Mutating a nanobody against a DUF503 domain-containing protein

Target, a DUF503 domain-containing protein from Proteinivoraceae: MKILYIELTIHIFECDNLKRKRNIANSMAAKLKNKFNVSVAQKHDKLLNSFILGLAMVSTEYKLLIKHKEIILNFLEQLEYPIEIVEIHSEII

Starting nanobody, numbered sequentially along its chain: QVQLVESGGGLVQAGGSLRLSCAASESTFSTYNMGWFRQAPGPEREFVATIKRIGGITYYRNSVKGRFTISRDNAKNTVYLQMNNMKPEDTAVYYCAAWRRPERDNARVYIYWGQGTQVTVSS

This is the structural model for those sequences.
């Protein structure tokens, strides 16, 4: 069994309150869970326009996890939010 | 490295229209998300509109919805901002921007900016 972990630092271009940040983050997490078989967590700091999104996926095949990493990243980029993915950390364990 | 050159700024009367263009010098233009930002005297640069690299998905600042339209032409390496029914509060320097997600893990990416074009709306 292999586990893909992806951690994303996400910036939101027009976000000056924590409630809007959390609403966007919650919506993104829900859309990920609806589209993919993933576990999703989010980490928030004091910044009004930035948060960290973590997700994990299990598979019997390493190559499927690599393929799904790109699919998930493209899905997130295409979401109808004014966001930028500024940093990616991933690991297959 | 992406170089961005804005054009089409100028003086317009309130209620008028103006079309901005931003040409990119980069053959991989289609791999970038594109956007327009603006800065009036005083406060910080503010978001106006974005268009995603895939699907042409757009997003607008609330104050310009229904008046402004962002579009892109990947064959011409160009993004546009059509500004209709302009108001004095739209007066600003408009900046073209390009960004994409990191291609490598643990790399950090930054937004590329043009030099800006002045837009002035007289009342």
């Amino acid at each position: 069994m292999k586990i893909l972990y992806i951690e994303l630092t996400i910036h939101i271009f027009e976000c000056d309150n924590l409630k809007r940040k959390r609403n966007i983050a919650n919506s993104m997490a829900a859309k990920l869970k609806n589209k993919f078989n993933v576990s999703v967590a989010q980490k928030h700091d004091k910044l009004l326009n930035s948060f960290i999104l973590g997700l994990a996926m299990v598979s019997t095949e390493y190559k499927l996890l690599i393929k799904h990493k790109e699919i998930i990243l493209n899905f997130l980029e295409q979401l109808e939010y004014p966001i930028e993915i500024v940093e990616i950390h991933s690991e297959i364990i | 490295q992406v170089q961005l050159v804005e054009s089409g700024g100028g003086l317009v009367q309130a209620g008028g229209s103006l079309r901005l263009s931003c040409a990119a010098s980069e053959s991989t233009f289609s791999t970038y998300n594109m956007g327009w930002f603006r800065q009036a005297p005083g406060p910080e640069r503010e978001f106006v509109a974005t268009i995603k690299r895939i699907g042409g998905i757009t997003y607008y600042r609330n104050s310009v919805k229904g008046r402004f339209t962002i579009s892109r032409d990947n064959a011409k390496n160009t993004v546009y901002l059509q500004m209709n029914n302009m108001k004095p509060e739209d007066t600003a320097v408009y900046y073209c921007a390009a960004w994409r997600r990191p291609e490598r893990d643990n790399a950090r990416v930054y937004i590329y900016w043009g030099q800006g074009t002045q837009v002035t709306v007289s009342s």

All structures and outcomes here are computed predictions, untested by experiment.

1. Is the Asn33Arg/Arg101Thr/Ile111His candidate predicted to bind more strongly than the starting nanobody? Result: No, it appears to bind far more weakly. In CDR3, Arg101 forms salt bridges with target Glu70 and Glu77; the short, neutral threonine loses both, probably a major cost. Arg33 in CDR1 adds its own bridge to Glu77, while His111 trades packing against target Phe13 and Glu84 for a hydrogen bond to Glu84. The starting design remains the template.

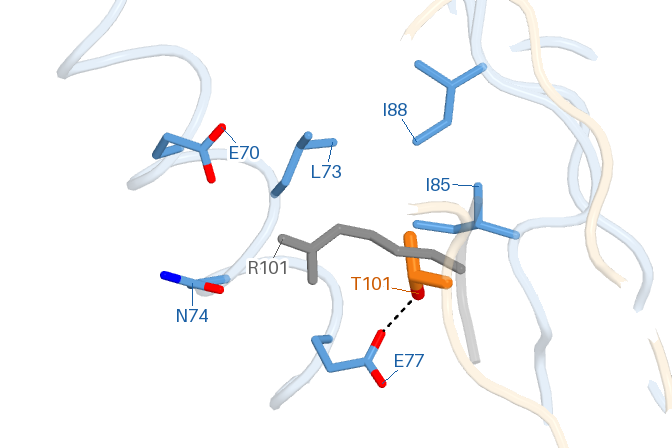
Arg101Thr near target Glu70, Asn74 and Glu77, with the old side chain gray, the new one orange and target residues blue. In every panel, a dashed line is a polar contact in that particular model; only those that persist from model to model count as bonds in the text.

2. If the binder carried Asp105Leu/Ile111Val, would its predicted binding get stronger? Result: No, it would weaken sharply. Asp105 in CDR3 pairs with target Lys69 and hydrogen-bonds to Ser90, whereas nonpolar leucine merely rests against His89 and Ser90. The smaller Val111 loses steady contact with the target, so either mutation could contribute.

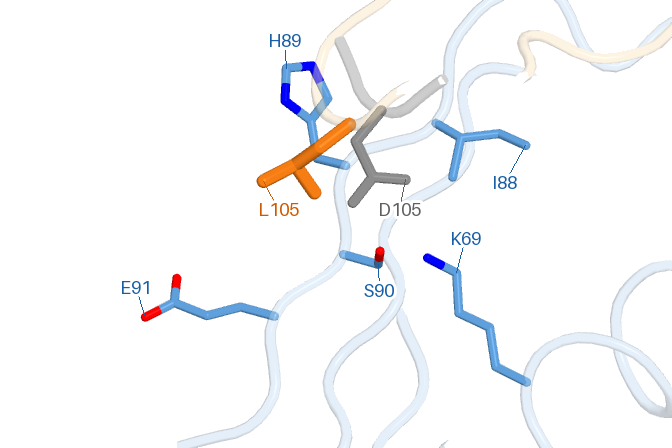
Asp105Leu beside target Lys69, His89 and Ser90.

3. How does Asn106Gly/Ile111Ser rate for predicted binding? Result: Beneficial, most likely. Gly106 in CDR3 gives up a hydrogen bond to target His89 but keeps the backbone pairing with Ile88, which needs no side chain. Ser111 still touches target Phe13, and its backbone now bonds to Glu84. These small shifts do not clearly explain the gain. This candidate becomes the template.

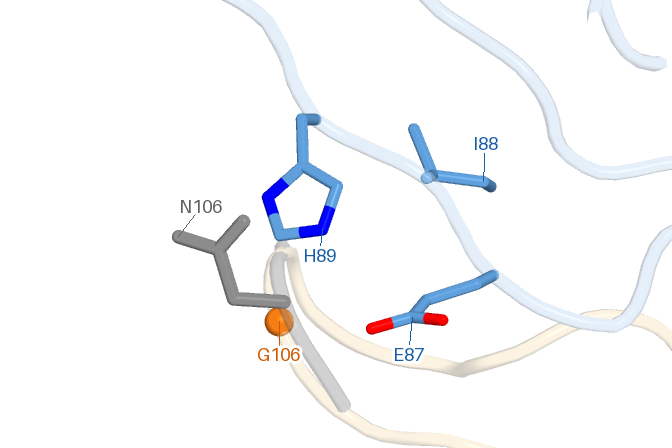
Asn106Gly beside target Glu87, Ile88 and His89.

4. Is Ile54Asp/Asp105Phe predicted to be harmful or helpful? Result: Very harmful, apparently. Ile54 in CDR2 lies against Asn74 and Gln78 on a target helix; aspartate only grazes Gln78 and brings negative charge to an acidic region. Phe105, like leucine before it, cannot make the polar links to target Lys69 and Ser90.

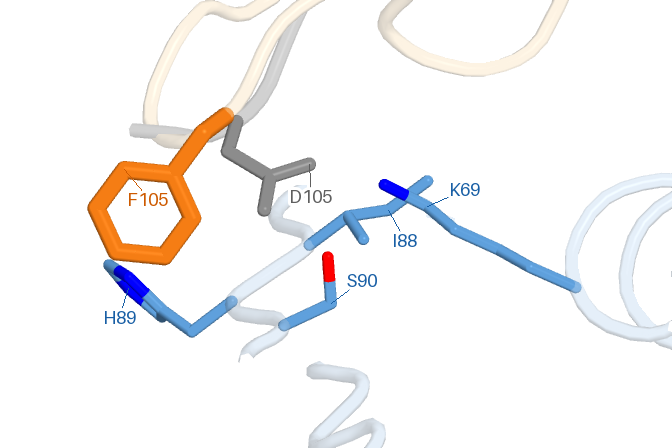
Asp105Phe near target Lys69, His89 and Ser90.

5. In the computational model, does Ile57Pro/Tyr59Leu tighten or loosen the complex? Result: It loosens the complex. In CDR2, Pro57 keeps contact with target Gln78 and adds Glu80. Tyr59 hydrogen-bonds to the target backbone at Gln78 and Glu80, while leucine only leans on Tyr81 and Pro82. Losing those bonds may account for the decline.

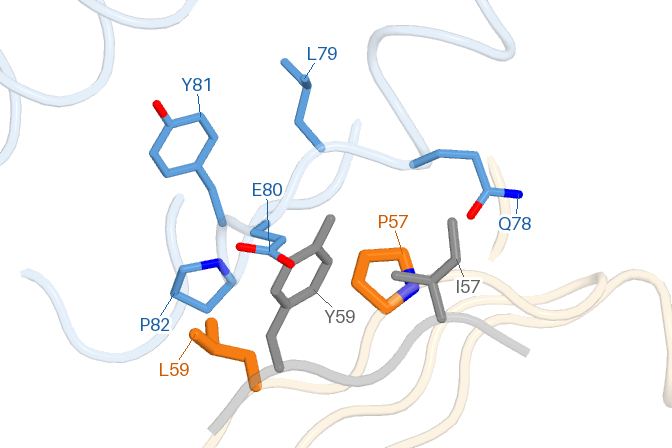
Tyr59Leu and Ile57Pro along target Gln78 through Pro82.

6. Is the Ile54Val/Tyr59Gln/Asp105Glu candidate predicted to bind more strongly? Result: No, it appears much weaker. Val54 no longer reaches target Asn74, and Gln59 keeps the backbone bond to target Glu80 but not to Gln78. Glu105 preserves the charge yet loses the target's Lys69, holding only the Ser90 backbone. Side-chain length may therefore matter alongside charge.

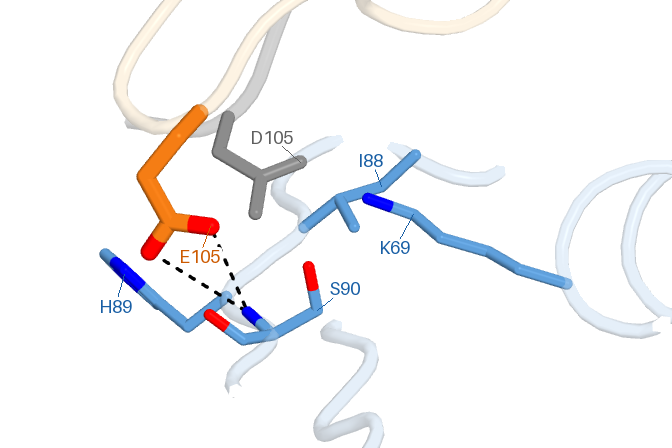
Asp105Glu near target Lys69 and Ser90.

7. If the binder carried Pro102Val/Tyr110Ser, would its predicted binding get stronger? Result: No, it would fall steeply. In the template's CDR3, Pro102 lies along the target strand from Ile85 to Ile88, while Tyr110 just brushes Glu84. Proline's ring may hold the loop in shape, but the candidate has no reliable modelled position on the target, so its contacts cannot be read.

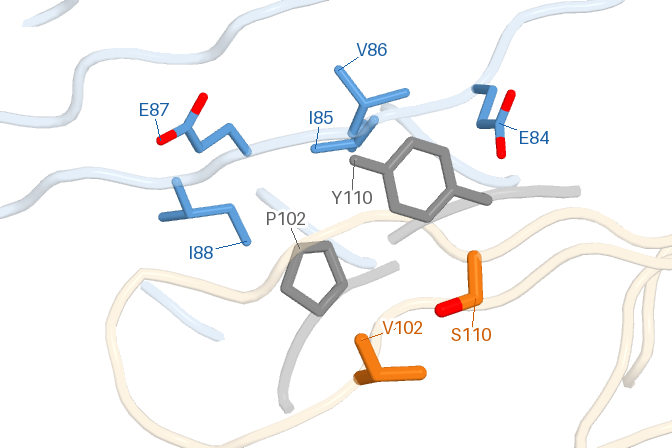
Pro102Val and Tyr110Ser, laid onto the template's pose, beside target Glu84 through Ile88.

8. How does Tyr110Lys/Ser111Tyr rate for predicted binding? Result: Harmful, most likely. Lys110 makes no lasting target contact, where tyrosine made little. Tyr111 only skims target Phe13 and Glu84 and lacks serine's backbone bond to Glu84, suggesting that this bulky ring fits poorly.

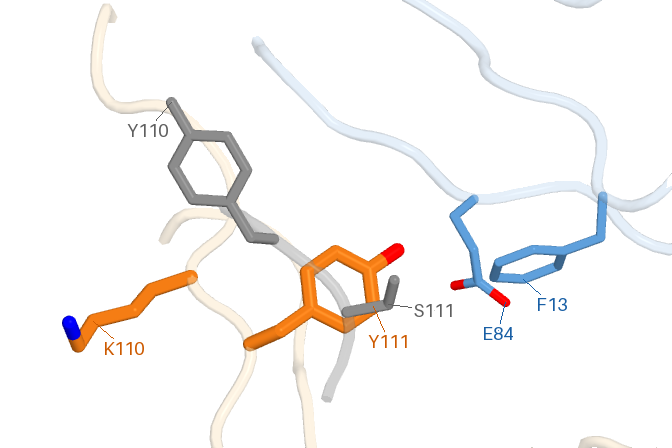
Ser111Tyr and Tyr110Lys near target Phe13 and Glu84.

9. Is Pro102Val/Ala107Arg predicted to be harmful or helpful? Result: Strongly harmful, apparently. Ala107 in CDR3 has only glancing contact with target Val86 through Ile88, the strand on which Pro102 rests. Again the model finds no dependable placement. Both candidates with Val102 behave this way, which casts suspicion on losing the proline, although neither isolates it.

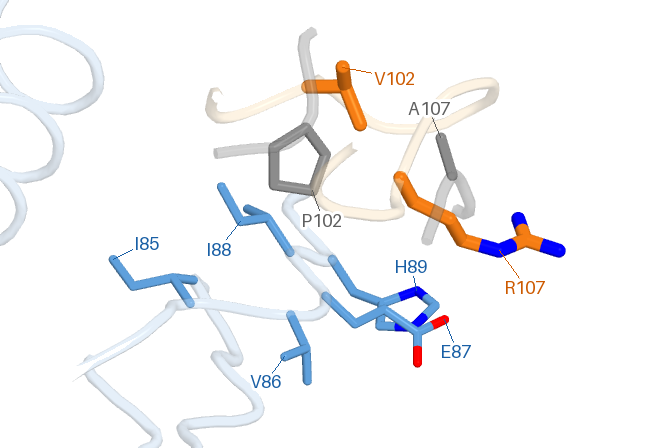
Pro102Val and Ala107Arg beside target Ile85 through His89.

10. In the computational model, does Tyr59Trp/Arg101Leu tighten or loosen the complex? Result: It loosens the complex greatly. Trp59 touches target Pro82 but drops tyrosine's backbone bonds. Leu101 contacts target Glu77 and Ile85, yet forfeits both salt bridges and the hydrogen bond to Asn74. Nonpolar bulk seems a poor substitute for arginine at this acidic site.

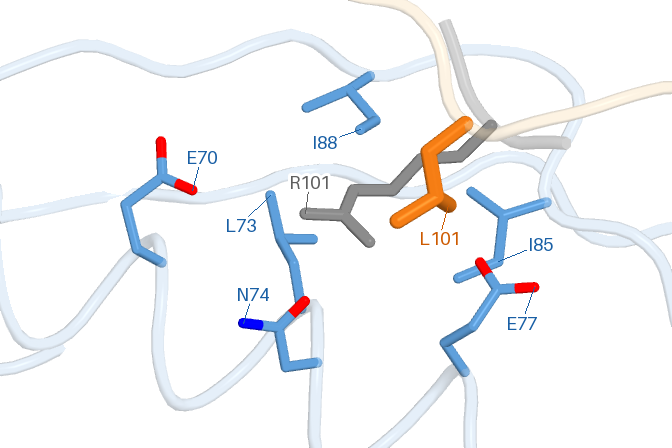
Arg101Leu near target Glu70, Asn74, Glu77 and Ile85.

11. Is the Lys52Arg/Trp99Phe candidate predicted to bind more strongly? Result: No, it appears to bind far more weakly. Lys52 in CDR2 bonds to the target backbone at Glu77, Leu79 and Tyr81. Arginine exchanges Leu79 for Ile83, so its broader tip may suit this site less well. Phe99 in CDR3 still meets target Phe13 and Glu84 but, having no ring nitrogen, loses tryptophan's bond to the Ile83 backbone.

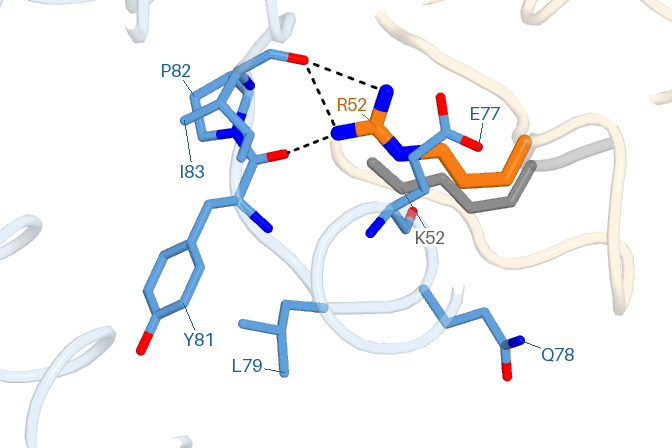
Lys52Arg among target Glu77, Leu79, Tyr81 and Ile83.

12. If the binder carried Lys52Arg/Arg53Tyr/Gly106Thr, would its predicted binding get stronger? Result: No, it would weaken severely. The mutations replace Lys52 again, remove Arg53's salt bridge to target Glu77, and put a branched residue where Gly106 pairs with target Ile88. The predicted arrangement is too uncertain to show which matters.

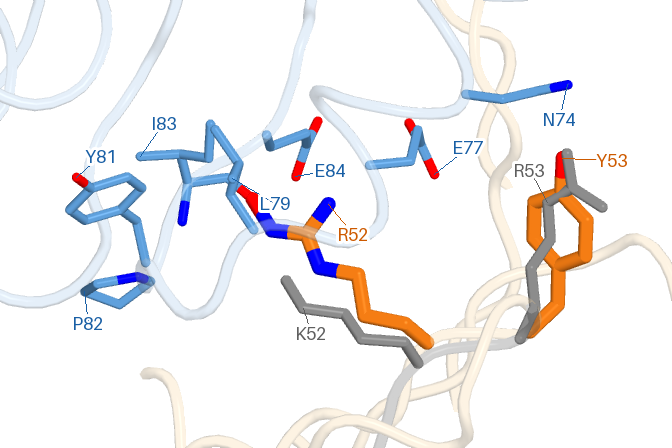
Lys52Arg and Arg53Tyr near target Glu77, Leu79 and Tyr81.

13. How does Thr50Leu/Arg53Trp/Ile57Trp rate for predicted binding? Result: Beneficial, most likely. In CDR2, Leu50 reaches target Phe13 and Pro82, where threonine had no stable contact. Trp53 replaces the salt bridge to target Glu77 with a hydrogen bond and packing, and Trp57 moves from target Gln78 to cover Glu80, Tyr81 and Pro82. Together they plausibly bury more nonpolar surface. All three join the template.

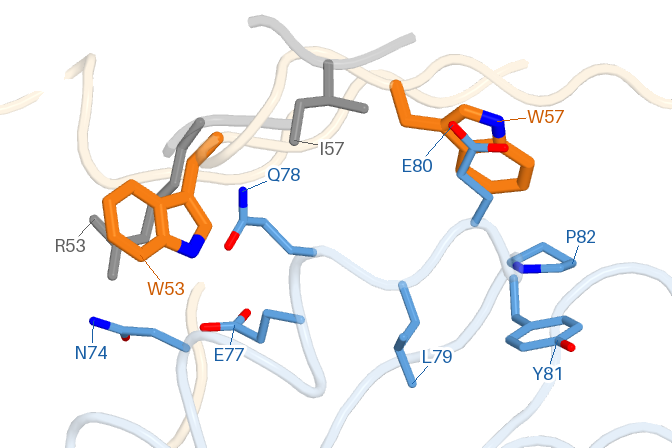
Ile57Trp and Arg53Trp beside target Glu77, Glu80, Tyr81 and Pro82.

14. Is Tyr110Lys/Ser111Arg predicted to be harmful or helpful? Result: Helpful, apparently. Neither original residue holds the target steadily in this template, and Lys110 does not either. Arg111, however, lies against target Phe13 and forms a salt bridge with Glu84. Its long stem and charged tip suit that pair, making it the likelier contributor, though it is not tested alone. Both mutations enter the template.

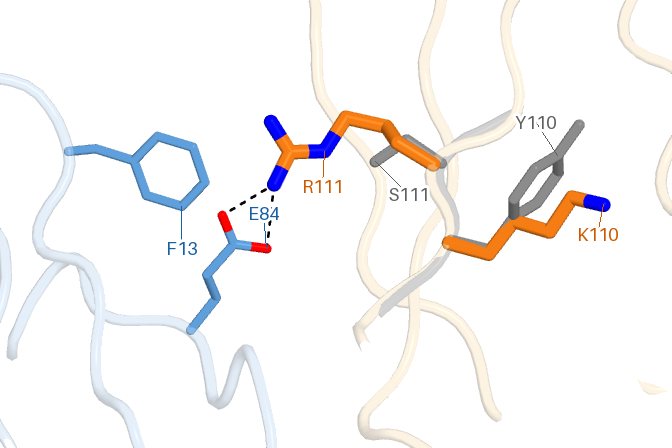
Ser111Arg and Tyr110Lys near target Phe13 and Glu84.

15. In the computational model, does Ile54His/Trp99Val tighten or loosen the complex? Result: It loosens the complex considerably. Of Ile54's target partners Asn74, Glu77 and Gln78, histidine keeps only Gln78, and neighbouring Trp53 loses Asn74 and Glu77 too. Val99 seems too small to replace tryptophan, losing target Phe13 and the hydrogen bond to Glu84.

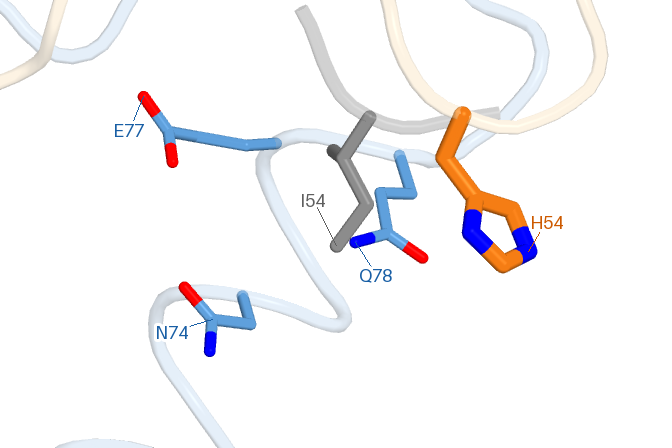
Ile54His beside target Asn74, Glu77 and Gln78.

16. Is the Tyr59Ala/Arg101Gln/Pro102Leu candidate predicted to bind more strongly? Result: No, it appears much weaker. Ala59 loses tyrosine's contact with target Glu14 and its hydrogen bond to Arg20. Neutral Gln101 bonds to target Glu77 but forms no salt bridges, and Leu102 loses its hold on the target strand. Any of these losses could contribute.

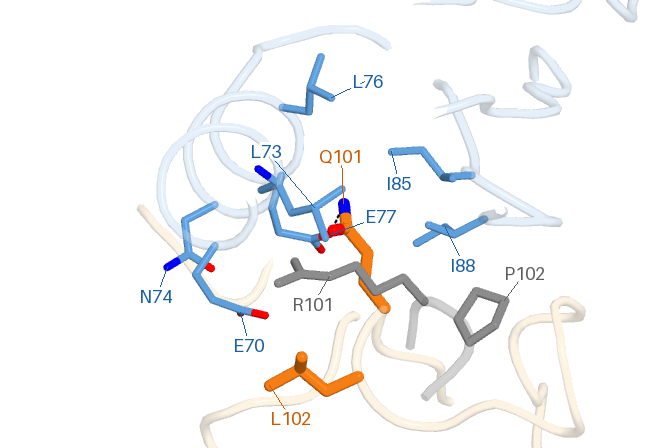
Arg101Gln and Pro102Leu near target Glu70, Glu77, Ile85 and Ile88.

The best design is candidate 14, which carries Thr50Leu/Arg53Trp/Ile57Trp/Asn106Gly/Tyr110Lys/Ile111Arg relative to the start. It is predicted to bind far more strongly, with a confidently modelled interface.

Final sequence: QVQLVESGGGLVQAGGSLRLSCAASESTFSTYNMGWFRQAPGPEREFVALIKWIGGWTYYRNSVKGRFTISRDNAKNTVYLQMNNMKPEDTAVYYCAAWRRPERDGARVKRYWGQGTQVTVSS

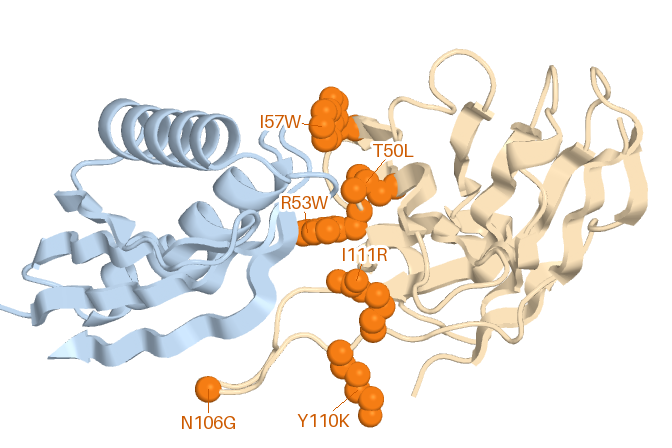
The whole final complex, with the target pale blue, the binder pale orange and side chains that differ from the start as orange spheres.

For this target, the predictions favor long, positive side chains facing its glutamates: binder Arg101 at Glu70 and Glu77, and Arg111 at Glu84. They favor nonpolar or aromatic cover from binder Leu50, Trp57 and Trp99 over target Phe13, Pro82 and their neighbours, and from Trp53 and Ile54 on the helix around Glu77. Binder Lys52 supplies hydrogen bonds to the target backbone, and Tyr59 combines packing with a polar tip. Along the target strand from Ile85 to Ser90, they favor the binder's rigid Pro102, a short, polar Asp105, and backbone pairing through Gly106 and Val109.

The predictions argue against neutral replacements at binder position 101, smaller residues at 99, and substitutions of Lys52, Ile54, Tyr59, Pro102 or Asp105, even conservative ones where these were tried. Because every candidate combines mutations, these preferences for single positions remain inferences.